Substitutions in a minibinder against a Sphingomonadaceae hemerythrin domain-containing protein

The target is a hemerythrin domain-containing protein from Sphingomonadaceae.

Target sequence: MQKYETLITEHDHLDMLAERLSLTVGGRPDVEAAVHARSSLSMALNDHIEREDRRLYDGLIRKRDDGSPAAAALFHESFADLAACWDAYLHDWDADCIGIDWASFAEETVMMMERLRARIAEENGLLYRRALPRGRTPLPSTA

Starting minibinder: MEEIRRLLDEIRRLSRLRDALQAAYLRAKRESSSEAPEIYRRYEEVFREYSRVFAAAIDAILRD

A model of the two together, with the target as the first chain:
């Protein structure tokens, strides 16, 4: 069963897209580039969340019937919280708003990307410890 | 069971606090408030604590 390798690959892709968006908003104001980079991330994130709910929670957490309702609740609620923050961020920062206040947009974007990347690291921690053979976790070095 | 429940409750509390501090920081920045740096420092402290408690919850779940 290699479905968890797919999740790890998707996490790497999301991390790359998040870094790209962070770099984009850290440069000169460029609304079109920012909207494009964010749209790419948004599409990948939405697809990933749907697949992760089926693969991680149903296959790894929910199948543990000895006490794992608490684990399922943890992952469900933290995803719901992130998704709500993401939706609010998208609503607050349409292209017109980005153009009006690039500095505030850039600040919120960097904070949003920090949250996303931290969440990815948390999920990778579970996947490596639970879904992969016990040995050592192939985590990236400190950035 | 009680440990995992407690950790989950703490994660929920820290998540709400992190979100509130993020919103407060962004408002303070837009308003050029002199409190913005302190709010950001508090946000970072809560964010680190959230991450620590989340990792502890994962460890507790994996310990059966």
């Amino acid at each position: 069963m290699q479905k968890y390798e797919t999740l790890i690959t998707e996490h790497d892709h999301l991390d790359m897209l998040a870094e790209r968006l962070s770099l984009t908003v850290g440069g000169r104001p460029d609304v079109e580039a920012a909207v494009h980079a964010r749209s790419s991330l948004s599409m990948a994130l939405n697809d990933h969340i749907e697949r992760e709910d089926r693969r991680l929670y149903d296959g790894l957490i929910r199948k543990r019937d000895d006490g794992s309702p608490a684990a399922a609740a943890l992952f469900h609620e933290s995803f719901a919280d992130l998704a709500a923050c993401w939706d609010a961020y998208l609503h607050d920062w349409d292209a017109d708003c980005i153009g009006i206040d690039w500095a505030s947009f850039a600040e919120e974007t960097v904070m949003m990307m920090e949250r996303l990347r931290a969440r990815i690291a948390e999920e990778n921690g579970l996947l490596y410890r639970r879904a992969l053979p016990r040995g050592r976790t192939p985590l990236p070095s400190t950035a | 069971m009680e440990e995992i429940r407690r950790l989950l409750d703490e994660i929920r509390r820290l998540s709400r606090l992190r979100d509130a501090l993020q919103a407060a920081y962004l408002r303070a920045k837009r308003e050029s408030s002199s409190e913005a740096p302190e709010i950001y420092r508090r946000y970072e402290e809560v964010f680190r604590e959230y991450s620590r408690v989340f990792a502890a919850a994962i460890d507790a779940i994996l310990r059966d």

All structures and effects of sequence changes described here are computed predictions rather than measurements.

Trial 1 is K29L+F54L. Binder Lys29, on helix 1, forms a salt bridge with target Glu107, and Phe54, on helix 2, rests against target Leu74, Phe75, Ser78 and Glu122. The pair is predicted to render the binder far less potent. No reliable complex emerges; losing the charge pair, the broad aromatic ring or both may be responsible.

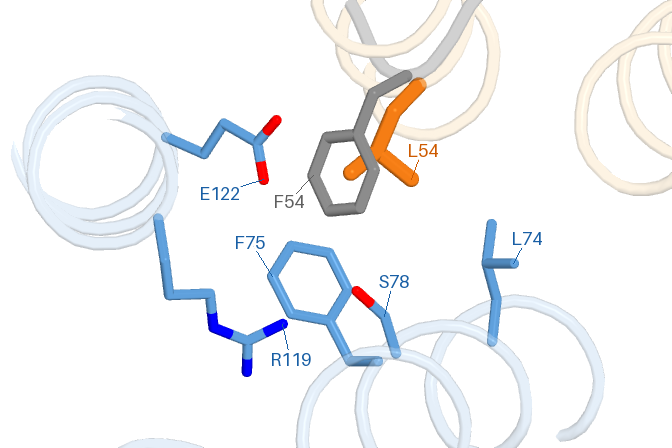
F54L near target Leu74, Phe75 and Glu122, with the old side chain gray, the new one orange and target residues blue. The close-ups each come from a single predicted structure, whose polar contacts are dashed; only those that persist from model to model count as bonds in the text.

Trial 2, L26G, removes a helix 1 side chain lying against target Glu107, Glu108 and Met111. Applied to the current lead, still the starting design, it is expected to disfavor binding. The binder's placement becomes uncertain, plausibly because glycine gives up packing and loosens the helix.

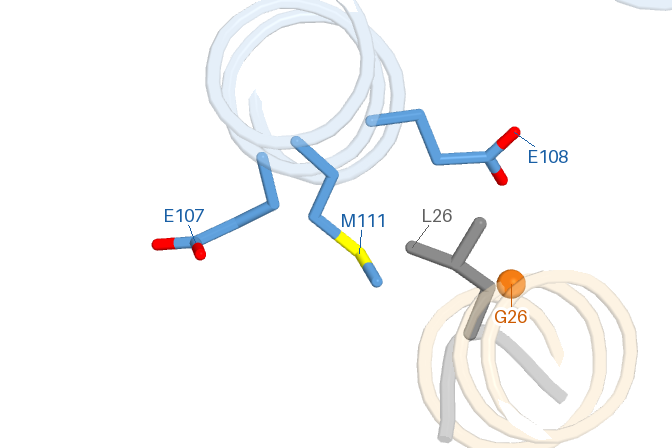
L26G beside target Glu107, Glu108 and Met111.

Trial 3 is L8W+Q22R+D64L. Binder Leu8 touches target Leu74, Gln22 contacts target Met111 and hydrogen-bonds to Arg115, and terminal Asp64 lies near target Asp66. Versus the current lead, the variant is predicted to bind far worse. It docks unreliably, perhaps because tryptophan is bulky or the new arginine repels target Arg115.

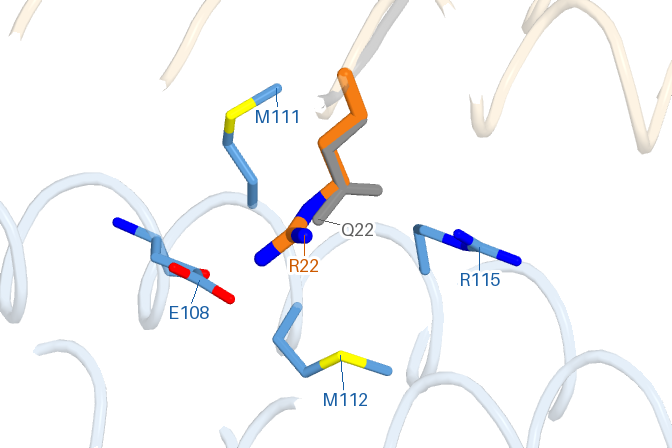
Q22R overlaid on the earlier pose, near target Met111 and Arg115.

Trial 4, I61N, changes a residue late in helix 2 that touches target Ala71. It renders the binder far less potent in the prediction. No trustworthy pose results, and a polar amide probably suits this nonpolar spot poorly.

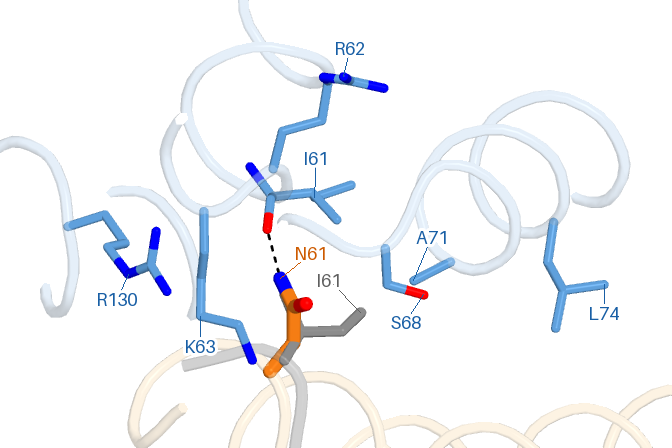
Binder I61N near the target's Ile61, Ala71 and Leu74.

Trial 5, K29R+D64L, replaces the lysine paired with target Glu107 and the aspartate near target Asp66. Applied to the current lead, it is modelled as binding-neutral and is not kept. Binder Arg29 preserves the salt bridge while Leu64 only grazes target Gly67, so little seems to be gained or lost.

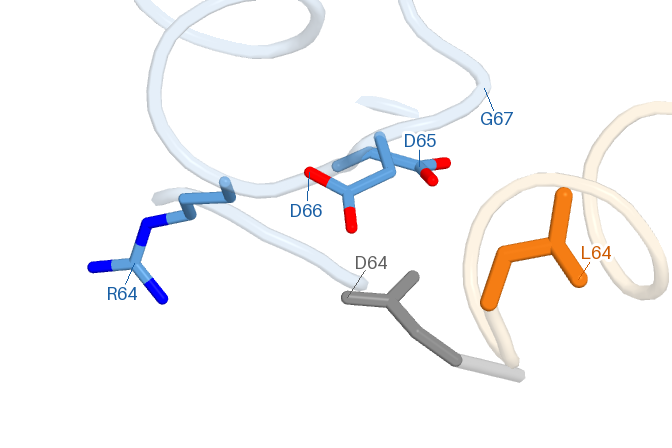
D64L beside target Asp66 and Gly67.

Trial 6, Y50R, replaces a helix 2 tyrosine that hardly reaches target Ser78 and Glu122. Versus the current lead, it is predicted to bind far better, and it takes over as lead. Binder Arg50 hydrogen-bonds to that serine and forms a salt bridge with the glutamate. Although a few other contacts shift, the likely reason is that a long, positive side chain complements this acidic patch.

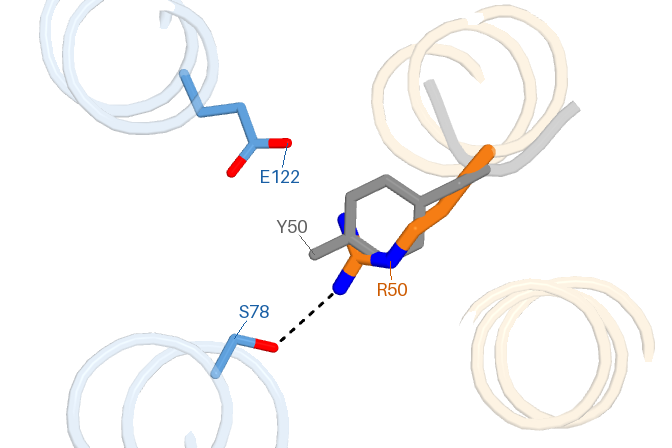
Y50R beside target Ser78 and Glu122.

Trial 7, F47Y, adds a hydroxyl to a helix 2 ring lying against target Glu114, Arg115 and Ala118. This is expected to render the binder far less potent. Tyr47 loses contact with target Glu114, and the binder's distant Ile4 and Leu8 also lose contacts. The hydroxyl may fit poorly and shift the whole binder.

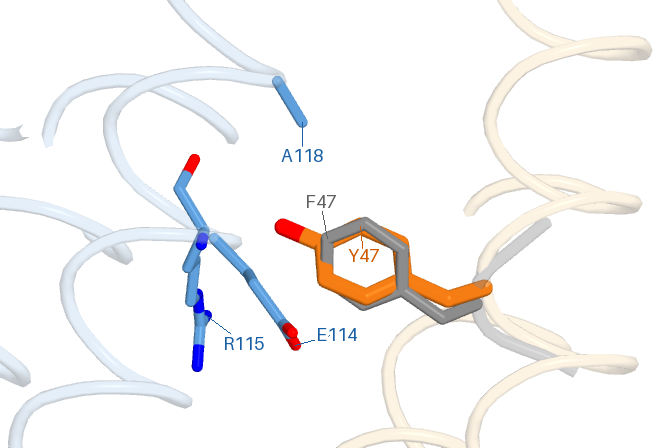
F47Y against target Glu114, Arg115 and Ala118.

Trial 8 is S15E+E44Q+F47I. Binder Ser15, on helix 1, has no steady partner, while Glu44 sits near target Glu114 and Phe47 covers target Glu114, Arg115 and Ala118. Applied to the current lead, the set favors predicted binding and is carried forward. Gln44 hydrogen-bonds to target Glu114, and Ile47 makes only light contact. Glu15 meets the like-charged target Asp81, which gains a salt bridge to binder Arg18. Relieving repulsion at position 44 may help, but no substitution is tested alone.

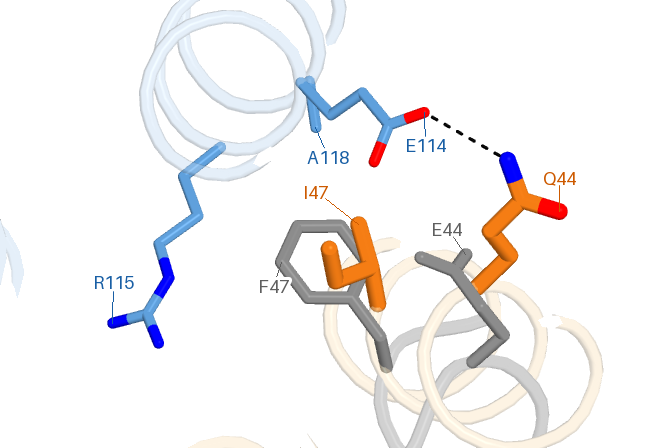
F47I and E44Q near target Glu114, Arg115 and Ala118.

Trial 9 is E15H+Y43R. Binder Glu15 touches target Asp81, and Tyr43, on helix 2, leans on target Met111 and hydrogen-bonds to its backbone and to target Arg115. Versus the current lead, the pair is computed to bind far worse. No dependable pose is found; one possible cause is that Arg43 repels the arginine its predecessor held.

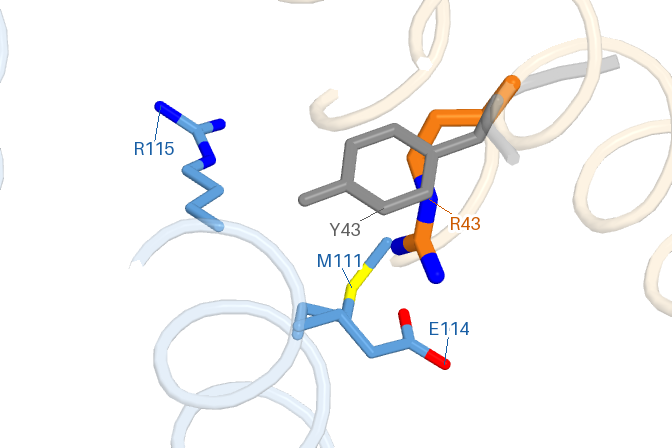
Y43R overlaid on the earlier pose, near target Met111, Glu114 and Arg115.

Trial 10 is K29E+L62M. Binder Lys29 pairs with target Glu107, while Leu62 touches target Arg130 and makes a backbone hydrogen bond to target Arg64. The substitutions are predicted to render the binder far less potent. Docking becomes uncertain. Charge reversal opposite a glutamate is the likelier cause, though methionine may contribute.

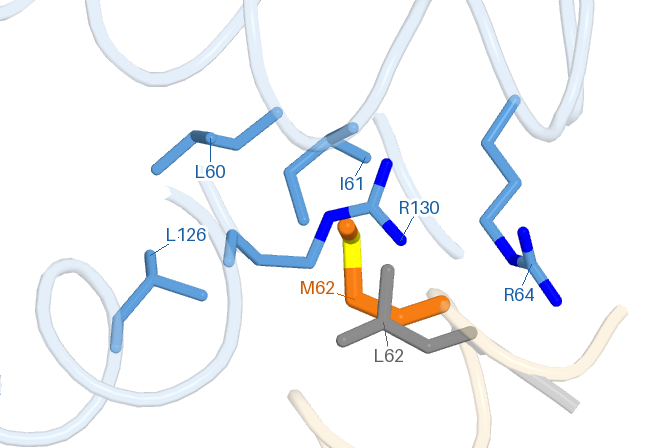
L62M overlaid on the earlier pose, near target Arg64 and Arg130.

Trial 11, I61V, shortens a binder side chain now touching the target's Ile61, Ala71 and Leu74. Applied to the current lead, it is binding-neutral in the model and is not retained. Val61 keeps only target Ala71, suggesting that the extra bulk is dispensable.

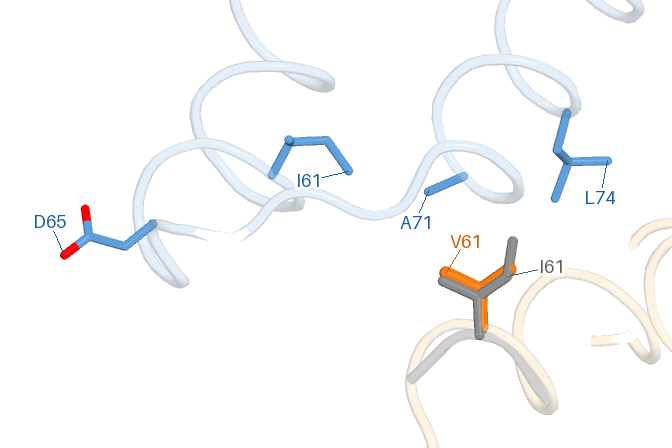
Binder I61V near the target's Ile61, Ala71 and Leu74.

Trial 12, A55S, changes a helix 2 alanine that just brushes target Arg129. Versus the current lead, it is expected to bind about equally well, so the lead stands. Serine's contact is just as faint, which likely explains the indifference.

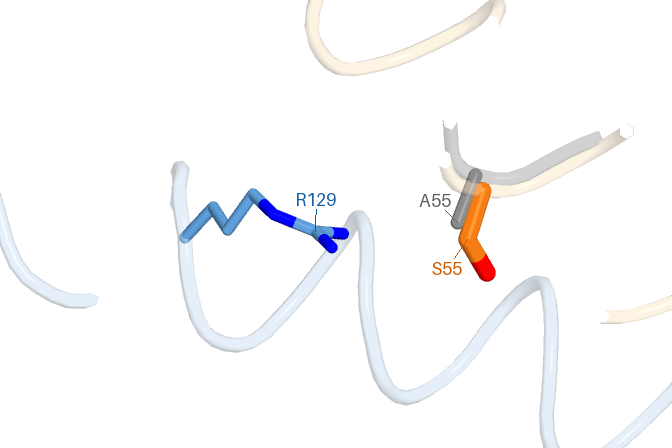
A55S beside target Arg129.

Trial 13 is Q22T+I61A. Binder Gln22 contacts target Met111 and Arg115, and binder Ile61 touches the target's Ile61, Ala71 and Leu74. The pair is predicted to render the binder more potent and joins the current lead. Thr22 preserves glutamine's packing and hydrogen bond, while Ala61 nestles against target Ala70 and Ala71 and makes a backbone hydrogen bond to target Ser68. Smaller side chains may allow a closer fit, though their contributions cannot be separated.

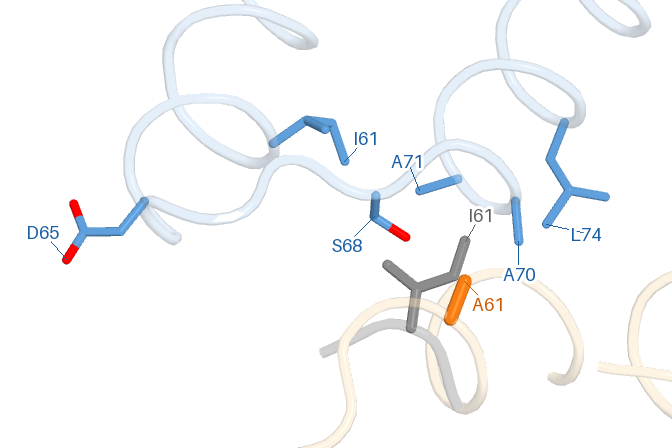
I61A near target Ser68, Ala70 and Ala71.

Trial 14 is R50E+A57S, both on helix 2. Binder Arg50 pairs with target Glu122, and Ala57 touches target Leu74. Applied to the current lead, the combination is computed to disfavor binding. Ser57 keeps its contact, but Glu50 loses the salt bridge and sits near target Asp81, pointing to charge repulsion.

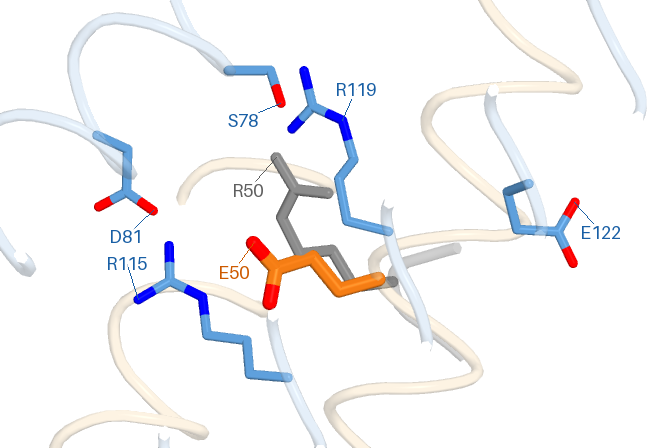
R50E near target Asp81 and Glu122.

Trial 15, I58K, changes a helix 2 residue set against target Leu74, Phe75 and Leu126. Versus the current lead, it is predicted to bind about as well and is not adopted. Lysine maintains that packing and forms a salt bridge with target Glu122. Binder Arg50 switches to target Asp81 and binder Ser51 loses target Glu122, so the changes may cancel.

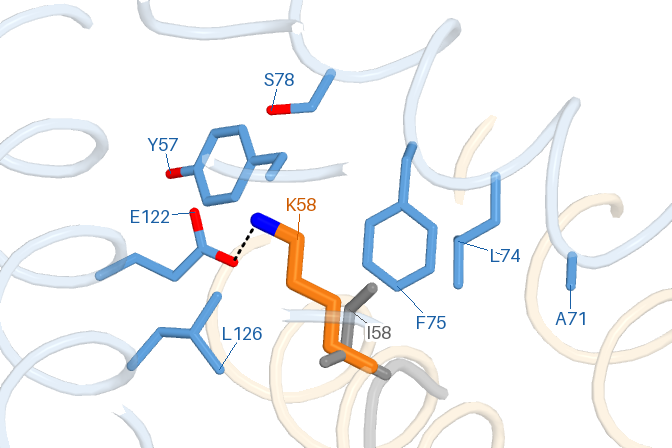
I58K among target Leu74, Phe75, Glu122 and Leu126.

Trial 16 is I58R+L62R. Binder Ile58 covers that same nonpolar patch, and Leu62 contacts target Arg64, Ala71 and Arg130. Together they are expected to render the binder far less potent. No convincing complex forms, possibly because Arg62 brings positive charge between target arginines.

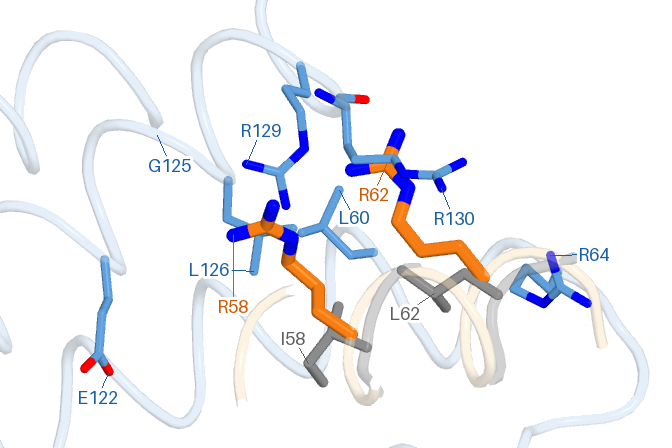
I58R+L62R overlaid on the earlier pose, near target Arg64, Leu126 and Arg130.

Trial 17 is K29Y+D59E+A61L. Binder Lys29 pairs with target Glu107, Asp59 bridges target Arg129 and Arg130, and Ala61 lies against target Ala70 and Ala71. Applied to the current lead, the set disfavors modelled binding. The binder docks differently, with Tyr29 on target Arg20, Leu61 on target Ala131 and Glu59 lacking a steady partner. Lost salt bridges or crowding at position 61 could drive the move.

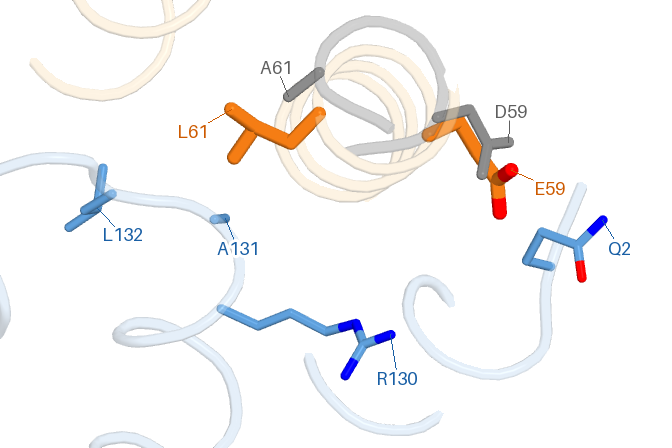
A61L and D59E, with the old binder overlaid on the new pose, near target Arg130 and Ala131.

Trial 18, R50Y, returns the arginine paired with target Glu122 to tyrosine. Versus the current lead, it is predicted to bind far worse. Tyr50 merely skims target Ser78 and Asp81, and binder Asp19, Thr22 and Tyr43 lose their polar bonds to target Arg115. Arginine thus appears to help seat both helices.

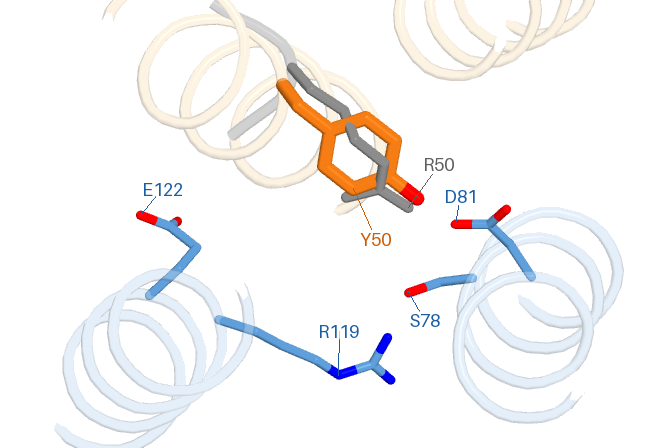
R50Y near target Ser78, Asp81 and Glu122.

Trial 19 is T22W+F54E+R63W. Binder Thr22 contacts target Met111 and Arg115, Phe54 covers target Leu74, Ser78 and Glu122, and Arg63, in the tail, makes a backbone hydrogen bond to target Arg64. The set is computed to render the binder far less potent. Its placement is unresolved; an acid beside target Glu122 is a plausible cause, as is either bulky tryptophan.

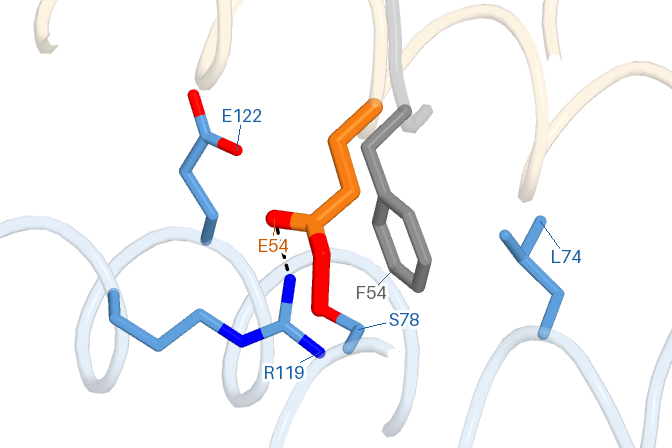
F54E near target Leu74, Ser78 and Glu122.

The best design overall comes from trial 13. It carries S15E+Q22T+E44Q+F47I+Y50R+I61A and is predicted to bind far better than the start, with a confidently modelled interface.

Final sequence: MEEIRRLLDEIRRLERLRDALTAAYLRAKRESSSEAPEIYRRYQEVIRERSRVFAAAIDAALRD

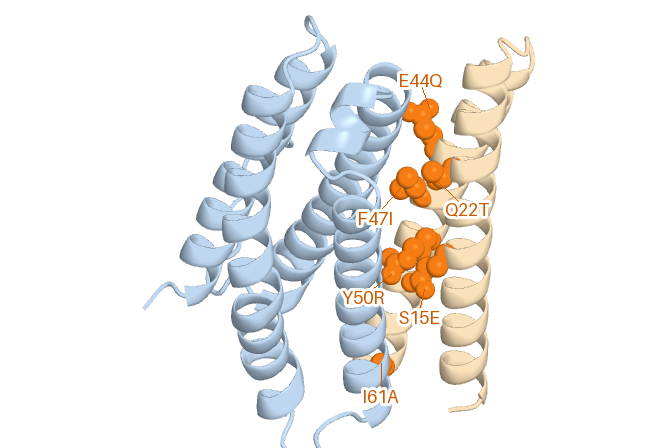
The final complex, with the target pale blue, the binder pale orange and substituted side chains as orange spheres.

The predictions most clearly favor arginine at binder position 50, facing target Glu122. They also favor keeping a positive residue at 29, opposite target Glu107, and a packing side chain such as leucine at 26. Position 61 appears to need a nonpolar residue against target Ala71, and alanine is large enough.

Other preferences rest on modelled contacts and combined substitutions. Binder Phe54 and Ile58 cover the patch around target Leu74, although lysine also serves at 58. Binder Thr22 and Tyr43 supply packing and hydrogen bonds at target Met111 and Arg115, neutral Gln44 suits target Glu114, and acidic Asp59 complements target Arg129 and Arg130.

The predictions disfavor glycine at binder position 26, tyrosine at 47 or 50, and asparagine at 61. With less certainty, they also argue against acids at 29, 50 or 54 and arginine at 22, 43 or 62, each of which would face a like charge on the target.